# Editing an antibody Fv against a DUF86 domain-containing protein

The target is a DUF86 domain-containing protein from Thermococci.

Target sequence: MNVEYIVESIELIKEAMPDSLEEFKLMGLAKDGIYKRLEFAIQALLEGLSELGRKREIIALSYSDLIRSLEEKGILPKETAEKAEFLAQLREVLIYDYDLMNDEIAFRNMEEYIEYVRELLEFLRGVEG

Starting binder, numbered sequentially along each chain: VH: QVQLVQSGAEVKKPGSSVKVSCKASGGTYTFYWDHWVRQAPGQGLEWMGIINTIFGSLYYNQRFKGRVTITADESTSTAYMELSSLRSEDTAVYYCARSTGGPIPPSIMDVWGQGTLVTVSS VL: DIVMTQTPLSLSVTPGQPASISCRSSQSLLHPDGRTLLHWYLQKPGQSPQLLIYEVSNRFSGVPDRFSGSGSGTDFTLKISRVEAEDVGVYYCMQTFQAQRTFGQGTKLEIK

Structure prediction before any mutation:
Amino acid sequence: MNVEYIVESIELIKEAMPDSLEEFKLMGLAKDGIYKRLEFAIQALLEGLSELGRKREIIALSYSDLIRSLEEKGILPKETAEKAEFLAQLREVLIYDYDLMNDEIAFRNMEEYIEYVRELLEFLRGVEG
Amino acid sequence: QVQLVQSGAEVKKPGSSVKVSCKASGGTYTFYWDHWVRQAPGQGLEWMGIINTIFGSLYYNQRFKGRVTITADESTSTAYMELSSLRSEDTAVYYCARSTGGPIPPSIMDVWGQGTLVTVSS
Amino acid sequence: DIVMTQTPLSLSVTPGQPASISCRSSQSLLHPDGRTLLHWYLQKPGQSPQLLIYEVSNRFSGVPDRFSGSGSGTDFTLKISRVEAEDVGVYYCMQTFQAQRTFGQGTKLEIK
């Protein structure tokens, strides 16, 4: 898991986020850059979960399946698993259904998305051994 | 498991609107996507659109040109599809369907409602 | 829109015999991350559609192993190794490569 990449992505998103929704909507390609950095940070976290799953010999068909398996085995606390699933679903939209992104909801919730990323990162660093 | 129960059959006049409801019950997933699909008599399936209120996602099939409106009320676990400016060719069974999350990608429909027949005639 | 073309549109099969349904997309359904976003649904007579196979070859829960999917890029196949009476219905391929989802026309499977 690339910790520096995730931390850098959080910082870049925070620096690029404008003060208002109107400014966010008018950013053009810079907005796409924010969304892409969020996708990459989540991807790096999910790769960290996959490494954890492999160490526990978990066979998973998807990131959602992996997260559920890790929770069932008691490796992920329930609250952490819920946040990981939220991020996994957000990543699915960012990659496969980008036209479904709602700029207003994303603008309002970006700090929450970043906080979930940070929380999952801290968890994964704590179980790294 | 999640069950989707739709509102009953409707008969409508041309030029009017119809609003079909889809109530979910059961299930343990907090992240889900609701789709609407219709089927004219003797015809294939036609995808109409998708909603997720948590991400604020909403996309309509462009073939309906603004005649379709999809909404959801999370407090009642109910999705709605409204089709306006009805014509005779809108006579169809209207289905809601859900992507429940879990091991299945959110882009596919793994649970379906029973369908709602909407008949448009004078 | 991505056009999904199924062949044949109808087939009649003696029970116990194999069946094969083709689906062709007007453009590749392969995402750059390696996933191919093609799915199969079955609508039995008088019923709502049901998910059969997702992402080309993954059987949905409860789907018998006599059903298999294959293909890549633009050409996909659903096979039934030995058709049973309960397999009667209309089979649809469907793409989720674009936000604007599209179905094939459907293939009606009947028993001889």
């Amino acid at each position: 898991m690339n910790v520096e990449y995730i931390v850098e992505s959080i910082e870049l998103i925070k620096e690029a986020m404008p003060d208002s929704l109107e400014e966010f909507k008018l950013m053009g390609l810079a907005k796409d850059g924010i969304y892409k950095r969020l996708e990459f940070a989540i991807q790096a976290l999910l790769e960290g979960l996959s490494e954890l799953g492999r160490k526990r010999e978990i066979i998973a068909l998807s990131y959602s399946d992996l997260i559920r398996s890790l929770e069932e085995k008691g490796i992920l606390p329930k609250e952490t698993a819920e946040k990981a699933e939220f991020l996994a679903q957000l990543r699915e939209v960012l990659i496969y259904d980008y036209d479904l992104m709602n700029d207003e909801i994303a603008f309002r919730n970006m700090e929450e998305y970043i906080e979930y990323v940070r929380e999952l990162l801290e968890f994964l660093r704590g179980v790294e051994g | 498991q999640v069950q989707l129960v739709q509102s009953g059959a409707e008969v409508k006049k041309p030029g009017s609107s119809v609003k079909v409801s889809c109530k979910a019950s059961g299930g343990t997933y907090t992240f889900y996507w609701d789709h609407w699909v219709r089927q004219a008599p003797g015809q294939g399936l036609e995808w109409m659109g998708i909603i997720n209120t948590i991400f604020g996602s909403l996309y309509y099939n462009q073939r309906f040109k603004g005649r379709v409106t999809i909404t959801a009320d999370e407090s009642t676990s109910t999705a709605y599809m409204e089709l306006s400016s009805l014509r005779s060719e809108d006579t169809a069974v209207y289905y809601c369907a859900r992507s429940t999350g879990g091991p299945i990608p959110p882009s596919i429909m793994d649970v379906w409602g029973q369908g709602t027949l909407v008949t448009v005639s004078s | 829109d991505i056009v999904m073309t199924q062949t044949p549109l109808s087939l009649s099969v003696t029970p116990g015999q194999p069946a094969s349904i083709s689906c062709r997309s007007s453009q590749s359904l392969l995402h750059p991350d390696g996933r191919t976003l093609l799915h199969w649904y079955l609508q039995k007579p008088g019923q709502s559609p049901q998910l059969l196979i997702y992402e080309v070859s993954n059987r949905f829960s409860g789907v018998p192993d006599r059903f298999s999917g294959s293909g890549s890029g633009t050409d996909f196949t659903l096979k039934i190794s030995r058709v049973e009476a309960e397999d009667v219905g209309v089979y649809y391929c469907m793409q989720t490569f674009q936000a604007q989802r599209t179905f094939g026309q459907g293939t009606k499977l009947e028993i001889k």

Every structure and outcome here comes from computational prediction, with no laboratory measurement.

## Round 1: VH G56S/P105N and VL R35K/L37W

Problem: The VH G56 backbone hydrogen-bonds to target N102, and VH P105 grazes target E92. VL R35 salt-bridges E92 and hydrogen-bonds to target Y96, against which both it and VL L37 pack. Should this variant bind worse than the starting design?

Solution: Yes, far worse by prediction, so the start remains the current lead. No reliable complex emerges to show which edit is responsible.

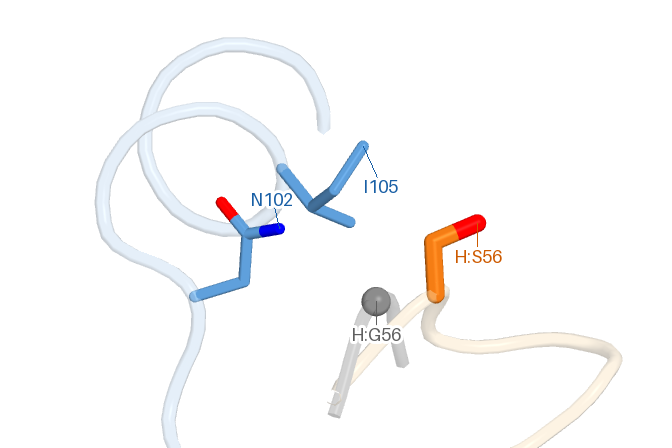
VH G56S near target N102 and I105, with the old residue gray, the new one orange and target residues blue. The close-ups each come from a single predicted structure, whose polar contacts are dashed; only those that persist from model to model count as bonds in the text.

## Round 2: VH F31W/G102R and VL F97S/R101T

Problem: VH F31 lies against target E85, F86 and Q89, while VH G102 skims S62, S64 and R68. VL F97 brushes target Y96, and VL R101 salt-bridges D97. Do these edits enhance affinity?

Solution: No, predicted affinity is greatly diminished. The pose is uncertain, but crowding or a lost salt bridge could contribute.

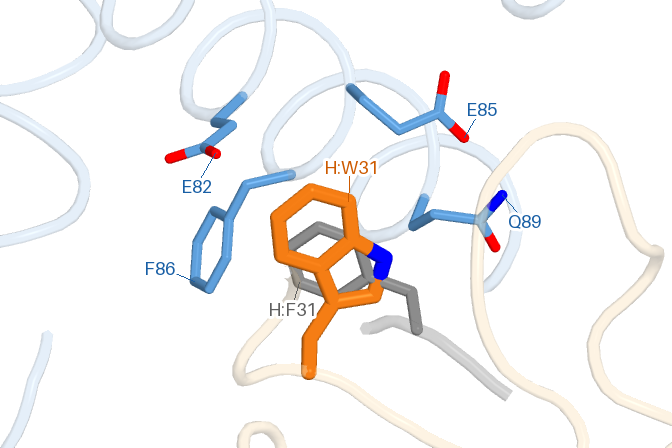
VH F31W with target E82, E85, F86 and Q89.

## Round 3: VH P103N and VL H31I

Problem: VH P103 grazes target S62, and VL H31 rests against target Y96. Does the edited binder become less sticky?

Solution: Yes, less sticky in the model. VH N103 skims target S62, S64, D65 and R68. VL I31 still meets Y96, but VL R35 loses its hydrogen bond and packing there. Isoleucine may disturb this loop, though neither edit is isolated.

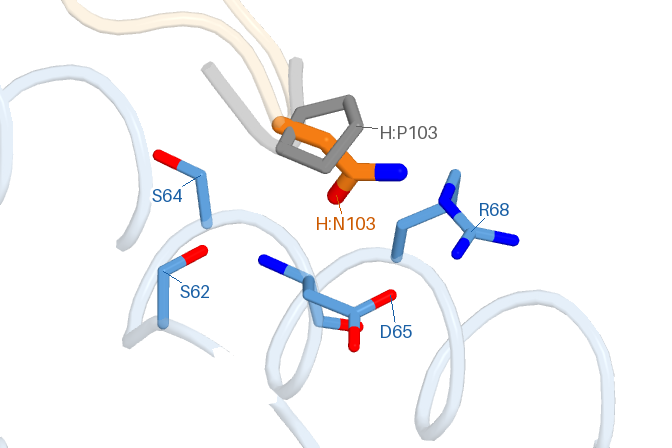
VH P103N with target S62, S64, D65 and R68.

## Round 4: VH W33F

Problem: VH W33 sits against target V93 and L100. Should phenylalanine leave binding intact, or change it?

Solution: It should change it, much for the worse. No dependable pose forms, suggesting that this hydrophobic patch needs tryptophan's larger ring system.

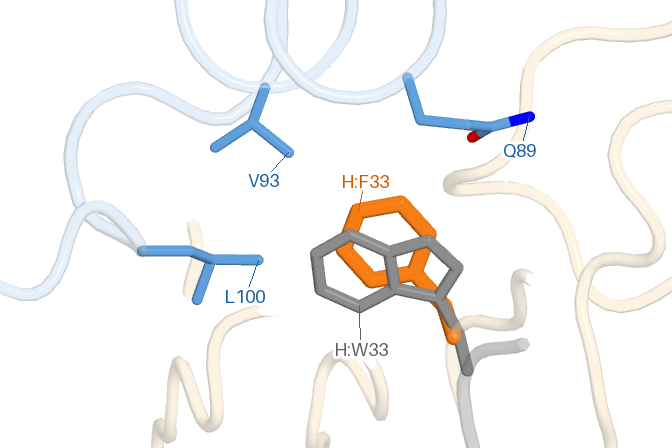
VH W33F with target Q89, V93 and L100.

## Round 5: VH G56Y/S57N/G101S/G102L

Problem: VH G56 hydrogen-bonds to target N102, and VH S57 holds target L100 through packing and a bond to its backbone. VH G101 brushes target Q89, and VH G102 skims S62, S64 and R68. Should this variant bind worse than the current lead?

Solution: Yes, it should bind far worse, and its placement is unresolved. Replacing three glycines may restrict the shapes these loops can adopt.

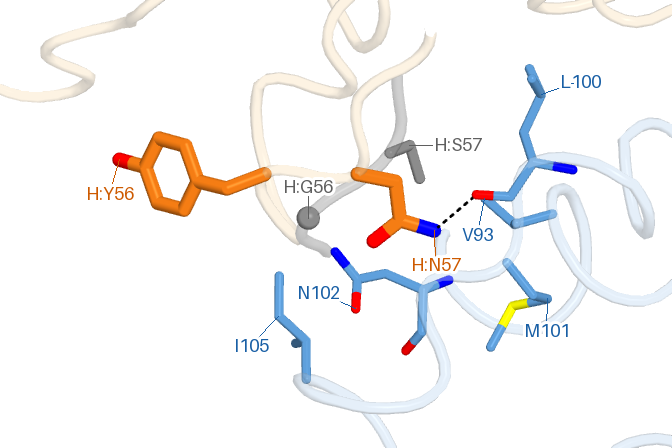
VH G56Y/S57N with target V93, L100, M101, N102 and I105.

## Round 6: VH Y29H/F55I and VL F97L/R101K

Problem: VH Y29 has no steady partner, whereas VH F55 covers target F86, Q89, L90 and V93. VL F97 grazes target Y96, and VL R101 pairs with D97. Is affinity enhanced?

Solution: No, computed affinity falls sharply, with no credible pose. Losing the broad VH F55 ring is one possible cause among the four edits.

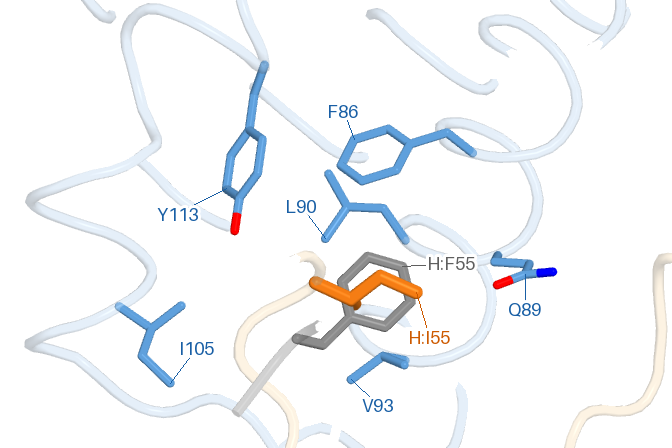
VH F55I with target F86, Q89, L90 and V93.

## Round 7: VH Y29Q/L58W/P103T and VL T96I

Problem: VH P103 lightly touches target S62, and the other three residues make no lasting contact. Does the binder become less sticky?

Solution: Yes, far less sticky by prediction, and the model cannot place it reliably. The original contacts do not explain this.

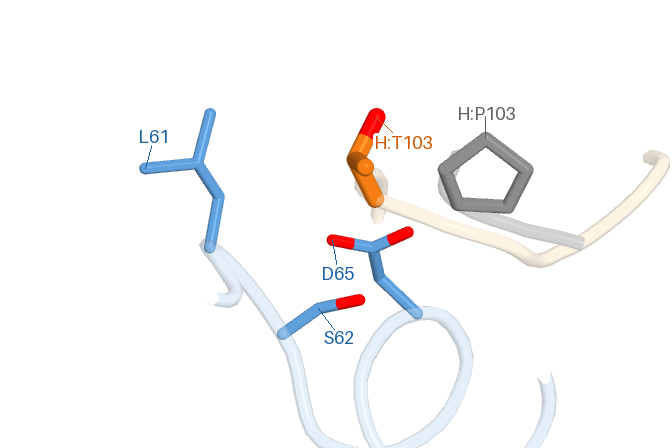
VH P103T with target L61, S62 and D65.

## Round 8: VH Y59L

Problem: VH Y59 leans on target L100. Should leucine leave binding intact, or change it?

Solution: It should leave it about intact, and the current lead keeps tyrosine. Leucine also packs against L100, so nonpolar contact probably suffices here.

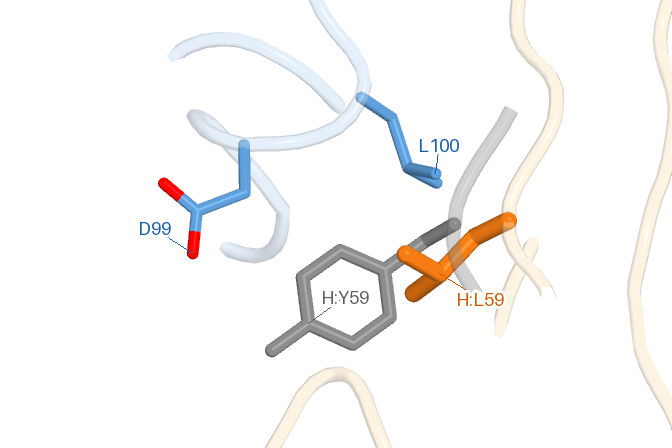
VH Y59L with target D99 and L100.

## Round 9: VH F55L/G56R/Y59E and VL R35S

Problem: VH F55 covers target F86, Q89, L90 and V93, VH G56 bonds to N102, and VH Y59 meets L100. VL R35 engages target E92 and Y96. Should this variant bind worse?

Solution: Yes, predicted binding is far worse, without a trustworthy pose. Removing the VH F55 ring or putting charge beside hydrophobic L100 might be responsible.

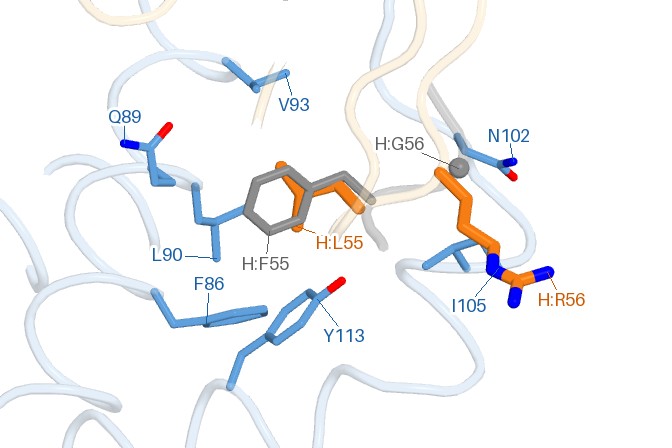
VH F55L/G56R with target F86, Q89, L90, V93 and N102.

## Round 10: VH Y29S/N52Q/P106Y and VL R35K

Problem: VH Y29 and N52 lack steady contacts. VH P106 rests against target Q89 and E92, and VL R35 holds E92 and Y96. Do these edits enhance affinity?

Solution: No, modelled affinity is diminished. The pose is uncertain, so crowding by VH Y106 is only a possibility.

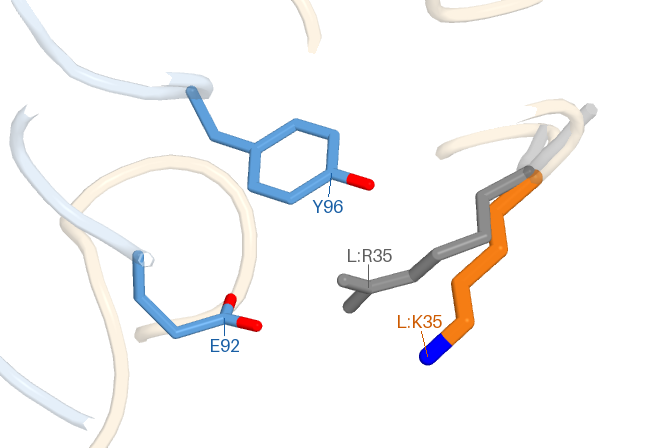
VL R35K overlaid on the earlier design's pose, with target E92 and Y96.

## Round 11: VH T30R

Problem: VH T30 makes no consistent target contact. With arginine there, does the binder become less sticky?

Solution: No, it is predicted to be stickier and becomes the current lead. VH R30 just reaches target E82, and VL A99 gains packing against target L100. Attraction between the opposite charges plausibly helps.

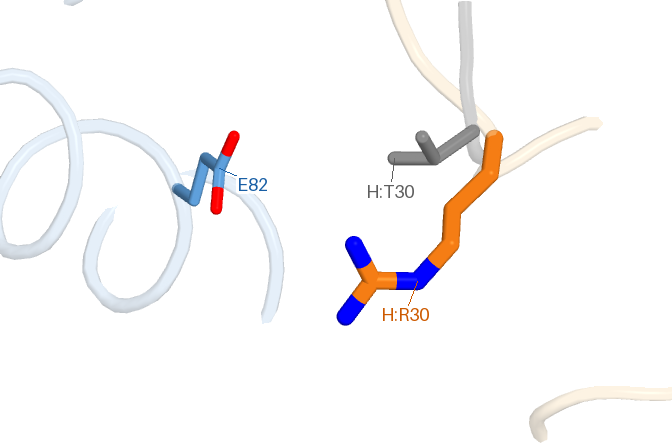
VH T30R with target E82.

## Round 12: VH Y29S/P106R and VL R35K/T96I

Problem: In the current lead, VH Y29 packs against target E85 and VH P106 against E92. VL R35 holds target E92 and Y96, while VL T96 grazes Y96 and D97. Should binding stay intact, or change?

Solution: It should change for the better, and all four edits carry forward. VH R106 lies against target Y96 and salt-bridges D97. VL K35 only brushes Y96, while VH S29 and VL I96 have no steady partners. The new charge pair might help, but no edit is isolated.

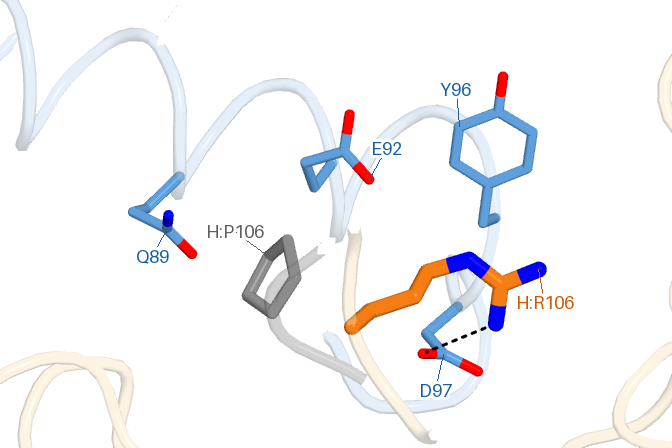
VH P106R with target Q89, E92, Y96 and D97.

## Round 13: VH R106P

Problem: VH R106 contacts target Y96 and pairs with D97. Should restoring proline make binding worse?

Solution: No, it should bind about the same, and the current lead keeps arginine. Proline meets target E92 again, and VL H31 gains packing against target I95. The previous gain therefore probably owes more to the other three edits, though their contacts do not explain how.

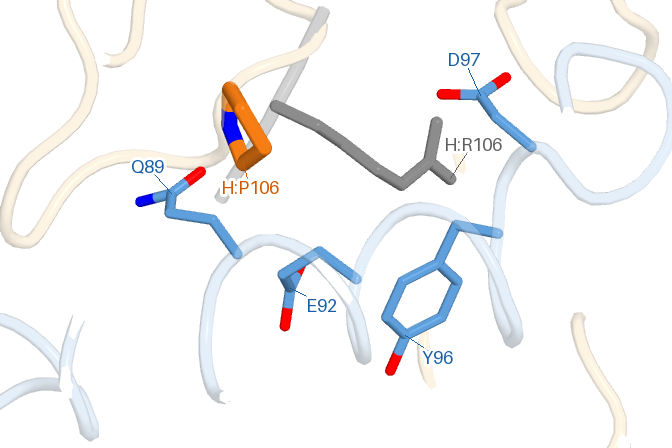
VH R106P with target Q89, E92, Y96 and D97.

## Round 14: VH P103G and VL L37F

Problem: The VH P103 backbone now hydrogen-bonds to target S62, and VL L37 only skims target Y96. Does this pair enhance affinity?

Solution: Yes, predicted affinity is enhanced, and both edits join the current lead. VH G103 brushes target S62, S64 and E85, while VL F37 packs against Y96. Aromatic packing, a freer loop or both may account for the gain.

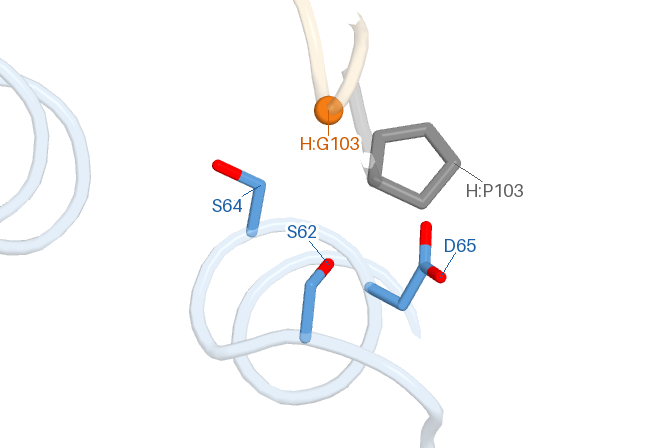
VH P103G with target S62, S64 and D65.

## Round 15: VH G103P and VL A99L

Problem: VH G103 grazes target S62, S64 and E85, and VL A99 lightly touches target D97, D99 and L100. Does the binder become less sticky?

Solution: Yes, it is expected to be less sticky, so neither edit is kept. VH P103 brushes target S62, VH P105 gains contact with Q89, and VL L99 packs against D97, D99 and L100. However, VH I50 and Y59 lose target L100, and VL H31 loses its bond to the target I95 backbone. Leucine may displace useful contacts, or proline may constrain its loop.

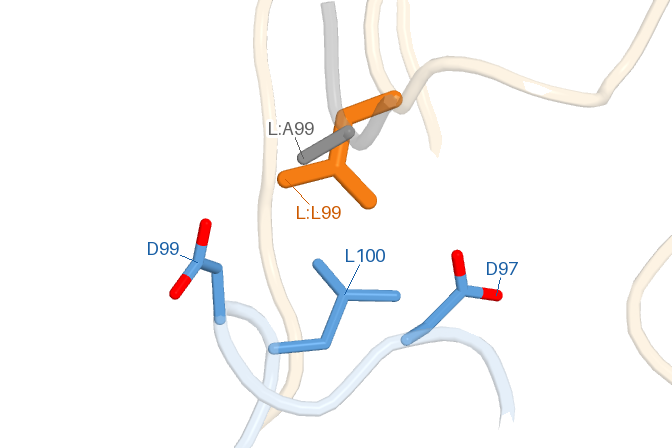
VL A99L with target D97, D99 and L100.

## The final design: VH Y29S/T30R/P103G/P106R and VL R35K/L37F/T96I

The round 14 design is the best overall, with a confidently modelled interface and far better predicted binding than the start.

Final sequence: VH: QVQLVQSGAEVKKPGSSVKVSCKASGGTSRFYWDHWVRQAPGQGLEWMGIINTIFGSLYYNQRFKGRVTITADESTSTAYMELSSLRSEDTAVYYCARSTGGGIPRSIMDVWGQGTLVTVSS VL: DIVMTQTPLSLSVTPGQPASISCRSSQSLLHPDGKTFLHWYLQKPGQSPQLLIYEVSNRFSGVPDRFSGSGSGTDFTLKISRVEAEDVGVYYCMQIFQAQRTFGQGTKLEIK

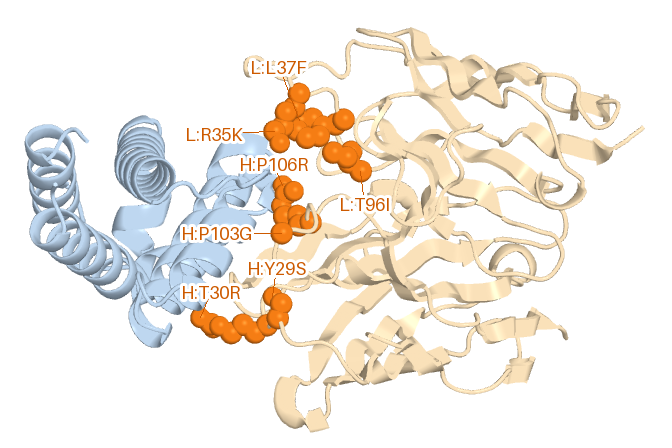
The whole final complex, with the target pale blue, the binder pale orange and side chains that differ from the start as orange spheres.

## What this target wants

The predictions favor large aromatics at VH 31, 33 and 55, covering the helical target surface around F86, Q89, L90, V93 and L100. The evidence is clearest for tryptophan at VH 33. Target L100 also meets VH I50 and VH 59, where tyrosine or leucine serves. The small VH G56 and S57 supply hydrogen bonds to target N102 and the L100 backbone.

Target Y96 is best surrounded by VL H31, D33, K35 and F37, which combine packing with hydrogen bonds. Arginine appears to suit acidic neighbors, with VH R30 near target E82 and VL R101 paired with target D97. A second bridge to D97 from VH 106 looks optional.

The predictions argue against shrinking VH W33. Less directly, since those edits came in groups, they discourage aliphatic replacements for VH F55, larger residues at VH G56 or G102, and extra bulk that costs existing contacts around target L100.